# Redesigning a minibinder against a putative arsenate reductase

The target is a putative arsenate reductase from Actinomycetes.

Target sequence: MSTRPSVLFVCVKNGGKSQMAAALMRQRHGDAVDVYSAGTHPGDKLNTQSVASLEEVGASVTGEHPKPIDPALLDSVQRVIILGDEAHIDQPGSAQVDRWITDEPSTRGIEGARAHGSDPR

Starting binder: DFAELYAMILKSMLKNAKGLSKEDKKILREIIREVEKDPSKITEKNYEQALYIFEKQYSDEDKTWRIIFLEMLEVLFEAIKKRAKKKKKKKN

Backbone model:
């Protein structure tokens, strides 16, 4: 029997990026994919700008709140997608873990120039 | 914001590329740069190029997950376009 696709989006605070990714996927695929989100160090509340952006496209975060990673979820979901370069999962469980990065040096530079500088993004 | 997520997916395609040609990588870098510089200028052509590159890179991926990730790109692109249209109306 085929298993429903399932994904956990993880960022640091679970108030912005992971909530946005989850809400958008839920809006499009919520009847076919189990979608979750969590933070490695959850904040106090959802990011107000992120919520406003989601409302513009009709995506809902009703009932959502920043929350920590449930270890049982790491063992049950098919994929974990870590959003950004800062969040880390010490014990990833059985899920396939991918990362959507924020810094890719090859996209920052002018061709042949030292455009990277000492300042990170 | 939506442009940030869109760019993050594309950057991950670029970083994890195993079979992309030098030309495909160059195209992907240009799309990423344009999205980050000014998302309001992203085009249907840029989106179609990104989809074409995605399909080549992940041809061996499970069909269900390919569809899910392709539609994530679509949702983000549509959201970026919608934001750009709304912003233009407010200016004028």

All structures and outcomes here are computed predictions, untested by experiment.

## 1. E4R+E36D

Binder E4, in helix 1, forms a salt bridge with target K17, while E36 in helix 2 has no stable partner. How does E4R+E36D compare with the starting design, our first reference?

It ranks worse. The bridge disappears, D36 sits near target D103, and helix 2 loses packing against the target. Repulsion between the aspartates may contribute, but neither replacement is tested alone.

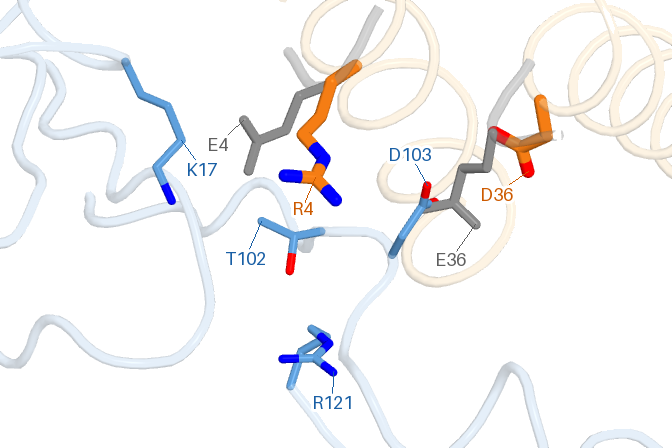
E4R+E36D near target K17 and D103, with old side chains gray, new ones orange and target residues blue. These views use one predicted model apiece and draw its polar contacts as dashes; a bond that most other predictions lack is treated as absent in the text.

## 2. L5A+K15R

In helix 1, L5 rests against target M20 and A21, and K15 against target I101. What does L5A+K15R do?

The mutant ranks far worse. It cannot be placed reliably on the target, so its contacts are unknown. Losing leucine's hydrophobic bulk is a plausible cause, though K15R may share responsibility.

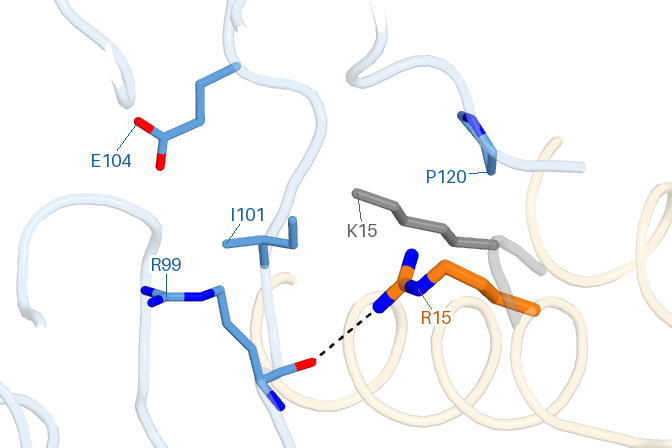
K15R near target R99, I101 and E104.

## 3. I32F

Binder I32, in helix 2, touches target T107. How does phenylalanine fare there?

It ranks worse. F32 finds no lasting contact, and binder K11 and S12 lose interactions too. The ring probably fits poorly where the smaller, branched isoleucine sat.

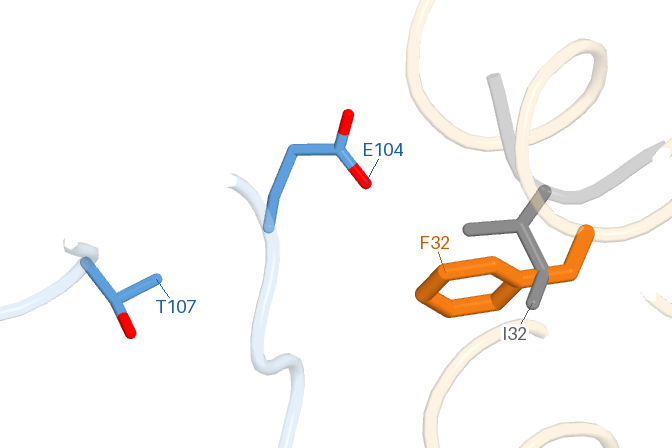
I32F with target E104 and T107.

## 4. E61Y+I68L

The binder's loop residue E61 pairs with target R79, and I68 in helix 4 meets target P5, M25 and V33. What follows from E61Y+I68L?

The ranking is about unchanged, and the reference stays. Y61 trades the salt bridge for packing against R79, while L68 exchanges target M25 for H29. The new contacts seem to offset the old.

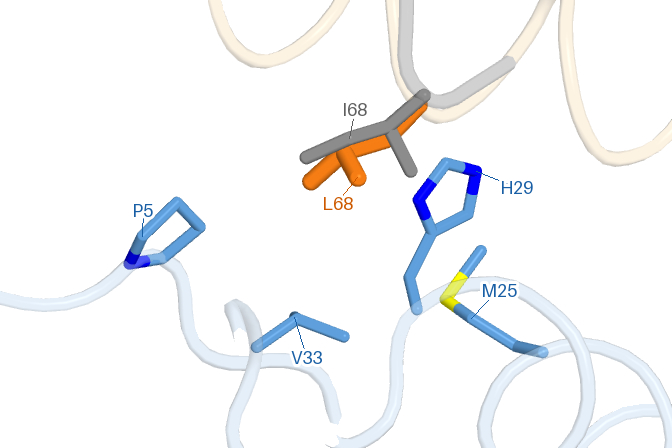
I68L among target P5, M25, H29 and V33.

## 5. D1S+W65R

The binder's terminal D1 grazes target M20. W65, in helix 4, covers target P5, S6, V7, Q78 and R79 and hydrogen-bonds to Q78. Where does D1S+W65R rank?

It ranks better and becomes the reference. S1 still only grazes M20. R65 forms a salt bridge with target D98 despite the positive R79 nearby, and binder T64 takes over the bond to Q78. This charged patch may suit a polar side chain, although D1S could also contribute.

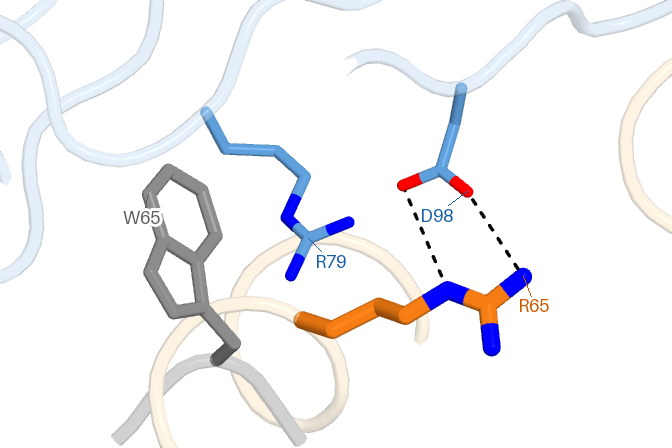
W65R beside target R79 and D98, with the old binder laid onto the new pose.

## 6. M8K+E71V

M8 in helix 1 nestles among target K17, L83, W100, I101 and T102, while E71 in helix 4 touches target M25 and H29. What happens with M8K+E71V?

This pair ranks far worse. V71 keeps the same partners, but K8 packs only against T102 and lies near K17, whose bridge to binder E4 breaks. A positive charge in this largely hydrophobic pocket is the likely problem.

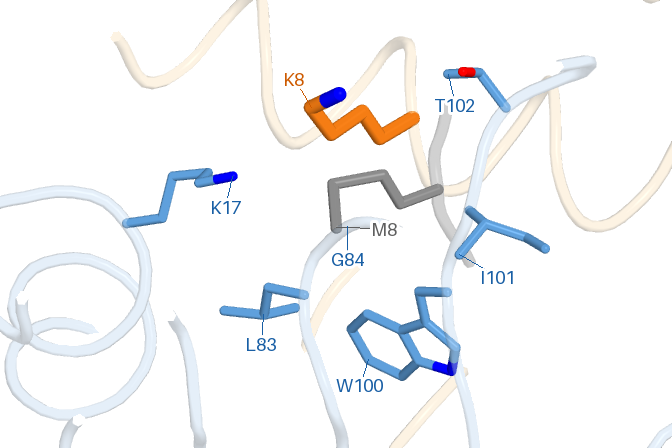
M8K among target K17, L83, W100 and T102.

## 7. R65E+R83Q

In helix 4, R65 and R83 form salt bridges with target D98 and E56, respectively. What does R65E+R83Q change?

It ranks about level, so neither replacement is kept. E65 pairs with target R79 instead, and Q83 hydrogen-bonds to target S53 and E56. With both charges on offer nearby, position 65 can apparently use either.

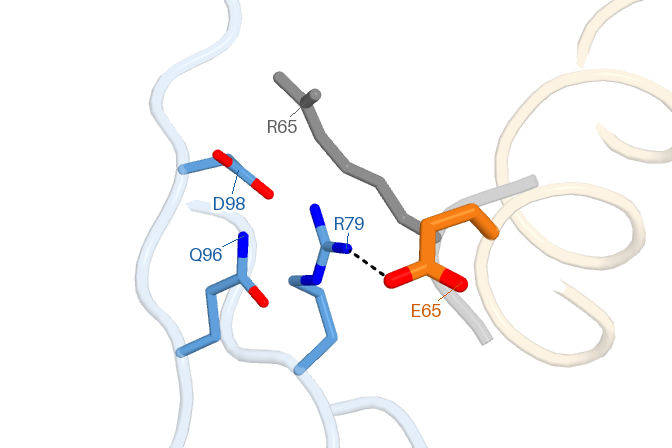
R65E near target R79 and D98.

## 8. E4R+E74Q

Binder E4 bridges to target K17. E74, in helix 4, bridges to target R28 and hydrogen-bonds to H29. How does E4R+E74Q compare?

The result is roughly a tie, and the reference stands. The new arginine merely brushes target T102, and Q74 rests against R28. Both bridges seem dispensable here, so E4R alone may not explain the first mutant.

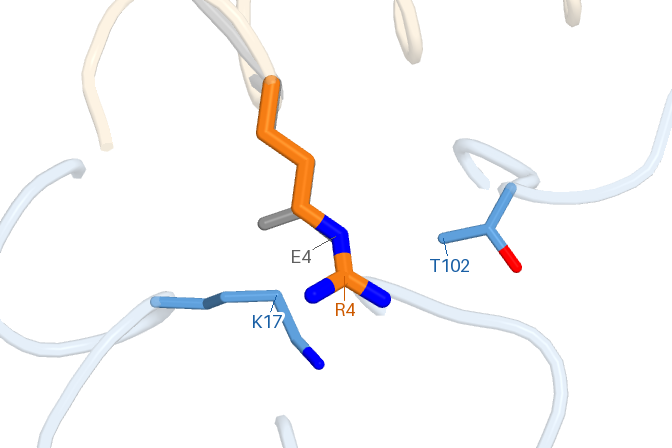
E4R with target K17 and T102.

## 9. R65E+A79R

Binder R65 pairs with target D98, while A79, further along helix 4, lightly touches target V57. What comes of R65E+A79R?

The mutant ranks worse. E65 again pairs with target R79, and the new arginine contacts V57 and hydrogen-bonds to target Q27. Binder L5, E71 and K82 lose some packing. Since R65E is tolerated in mutant 7, A79R is the likelier cause.

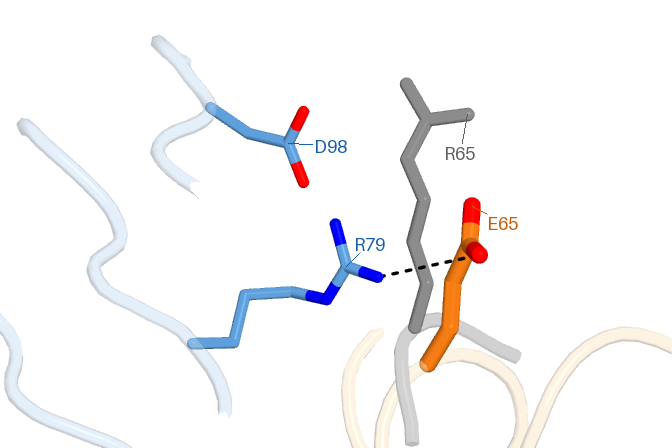
R65E beside target R79 and D98.

## 10. I9W+D62Y

I9 in helix 1 leans on target W100, and the binder's loop residue D62 bridges to target R79. How does I9W+D62Y fare?

It ranks far worse. W9 adds target I81, but Y62 has no stable partner, and binder E4, K11 and L14 lose contacts. The bulky indole may displace helix 1, the lost D62 bridge may matter, or both.

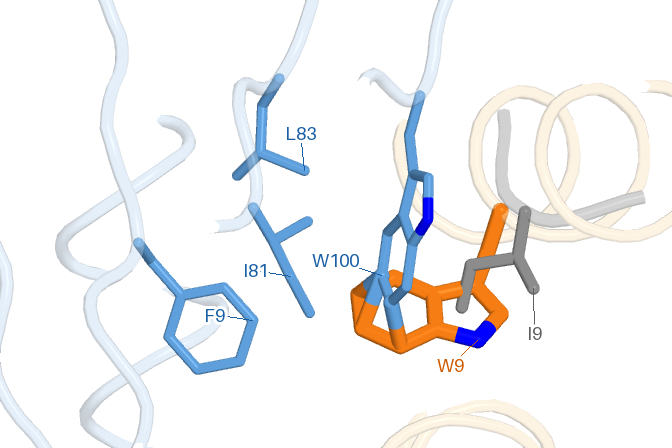
I9W among target F9, I81, L83 and W100.

## 11. S12W+T64W

S12 in helix 1 touches target W100 and hydrogen-bonds to the R99 backbone. T64 in helix 4 touches target P5 and bonds to Q78. What if both become tryptophan?

The design ranks worse. W12 lies against target D98 and W100, and W64 against target R4, P5 and Q78. The extra packing probably fails to repay the lost hydrogen bonds.

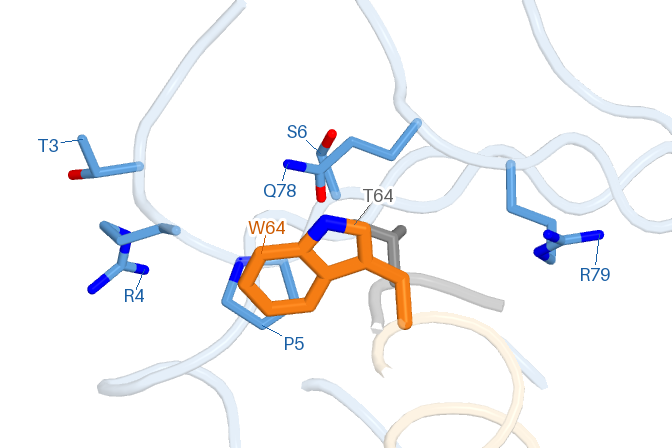
T64W near target R4, P5 and Q78.

## 12. A79F

Binder A79 only just reaches target V57. What does phenylalanine do here?

The ranking hardly moves, and alanine stays. F79 packs against target L24 and V57, but binder F2 and L5 lose contacts, perhaps cancelling the gain.

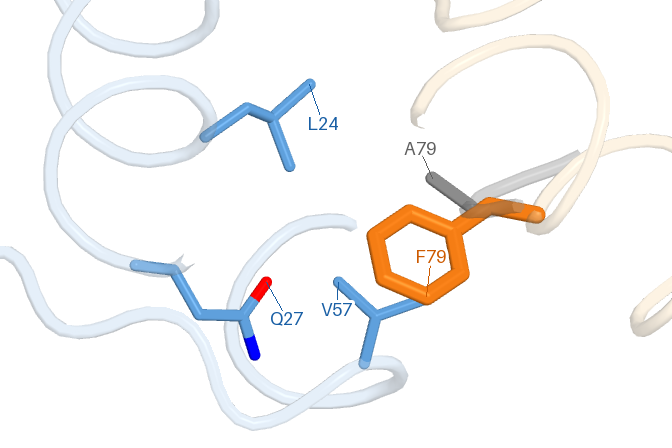
A79F with target L24, Q27 and V57.

## 13. A79W

What if the same alanine, at the edge of target V57, becomes tryptophan?

This too ranks about the same and is not kept. W79 rests on V57, while binder L76 loses target L24. The position appears to tolerate rings without benefiting from them.

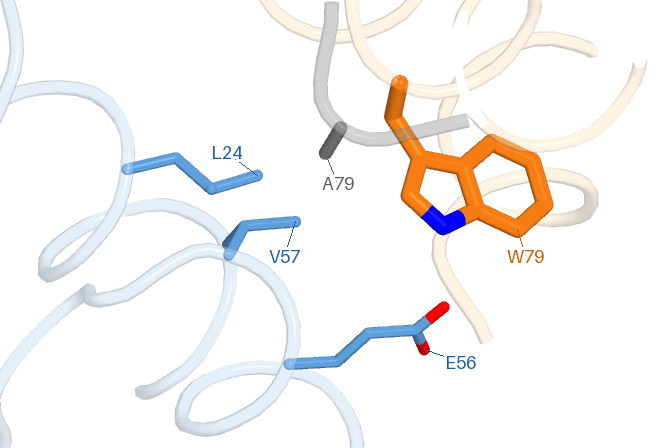
A79W with target L24, E56 and V57.

## 14. M8K+I9L

Binder M8 fills the pocket around target L83 and W100, and I9 also touches W100. Where does M8K+I9L land?

It ranks far worse. L9 preserves the W100 contact, whereas K8 keeps only target W100 and T102. Neither M8K mutant isolates the lysine, but together they suggest that this pocket needs a nonpolar side chain.

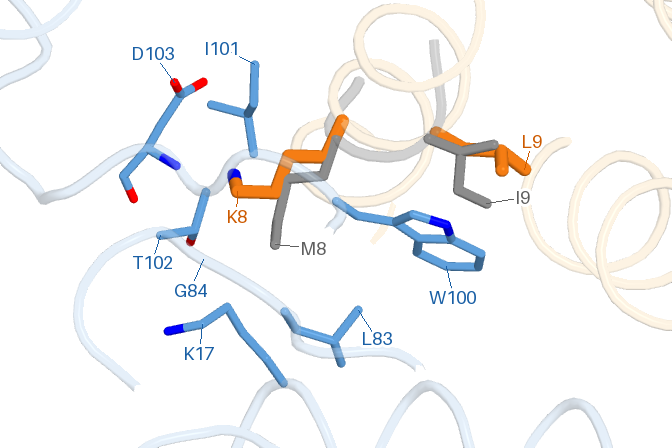
M8K+I9L among target K17, L83, W100 and T102.

## 15. E71M

Binder E71 lies against target M25 and H29, having lost its bridge to target R28 in mutant 5. How does methionine compare?

It ranks better, giving a new reference. M71 keeps both partners and also reaches target V33. A flexible, nonpolar chain probably suits this hydrophobic patch more than an unpaired carboxylate does.

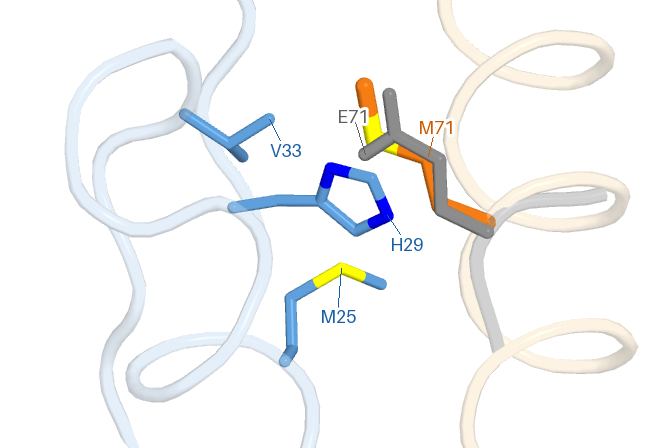
E71M with target M25, H29 and V33.

## 16. F69T+K88A

In helix 4, F69 contacts target W100, while K88 has no persistent partner. What is the effect of F69T+K88A?

The mutant ranks better, and both replacements are kept. T69 still touches W100, and A88 makes no stable contact. The contacts do not explain the gain or show which replacement supplies it.

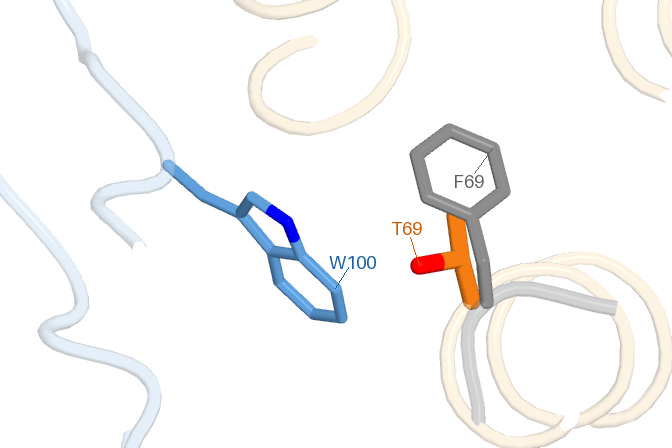
F69T beside target W100.

## What the predictions favor

The best design carries D1S+W65R+F69T+E71M+K88A. It ranks far better than the start and has a confidently predicted interface.

Final binder: SFAELYAMILKSMLKNAKGLSKEDKKILREIIREVEKDPSKITEKNYEQALYIFEKQYSDEDKTRRIITLMMLEVLFEAIKKRAKKKAKKKN

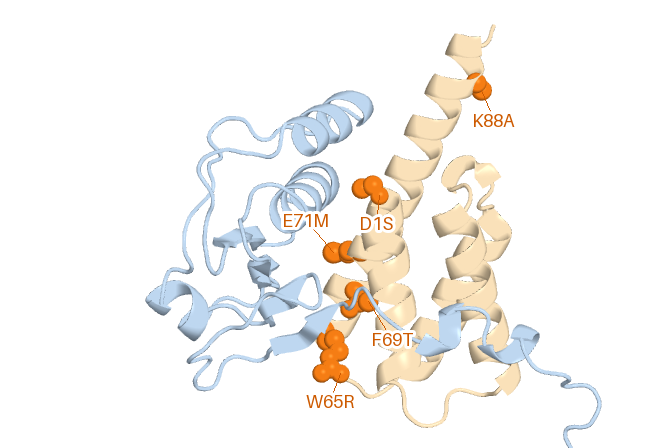
The final complex, with the target pale blue, the binder pale orange and side chains that differ from the start as orange spheres.

The predictions favor hydrophobic faces on helices 1 and 4. Binder F2, L5, M8 and I9 cover the target surface around M20, L83 and W100, while M71, M72, V75 and L76 cover the patch around target L24, M25 and V33. Methionine at 71 is the only gain traced to a single replacement, and position 69 needs no aromatic ring.

Around this core, the favored binder keeps small hydrogen-bonding residues at 12 and 64, isoleucine at 32, an acid at 62, and a charge at 65 that can pair with target D98 or R79. Alanine suffices at binder position 79.

The predictions argue against lysine at 8 and phenylalanine at 32. Less certainly, since each comes from a single paired mutant, they discourage alanine at 5, arginine at 79 and tryptophan at 9, 12 or 64.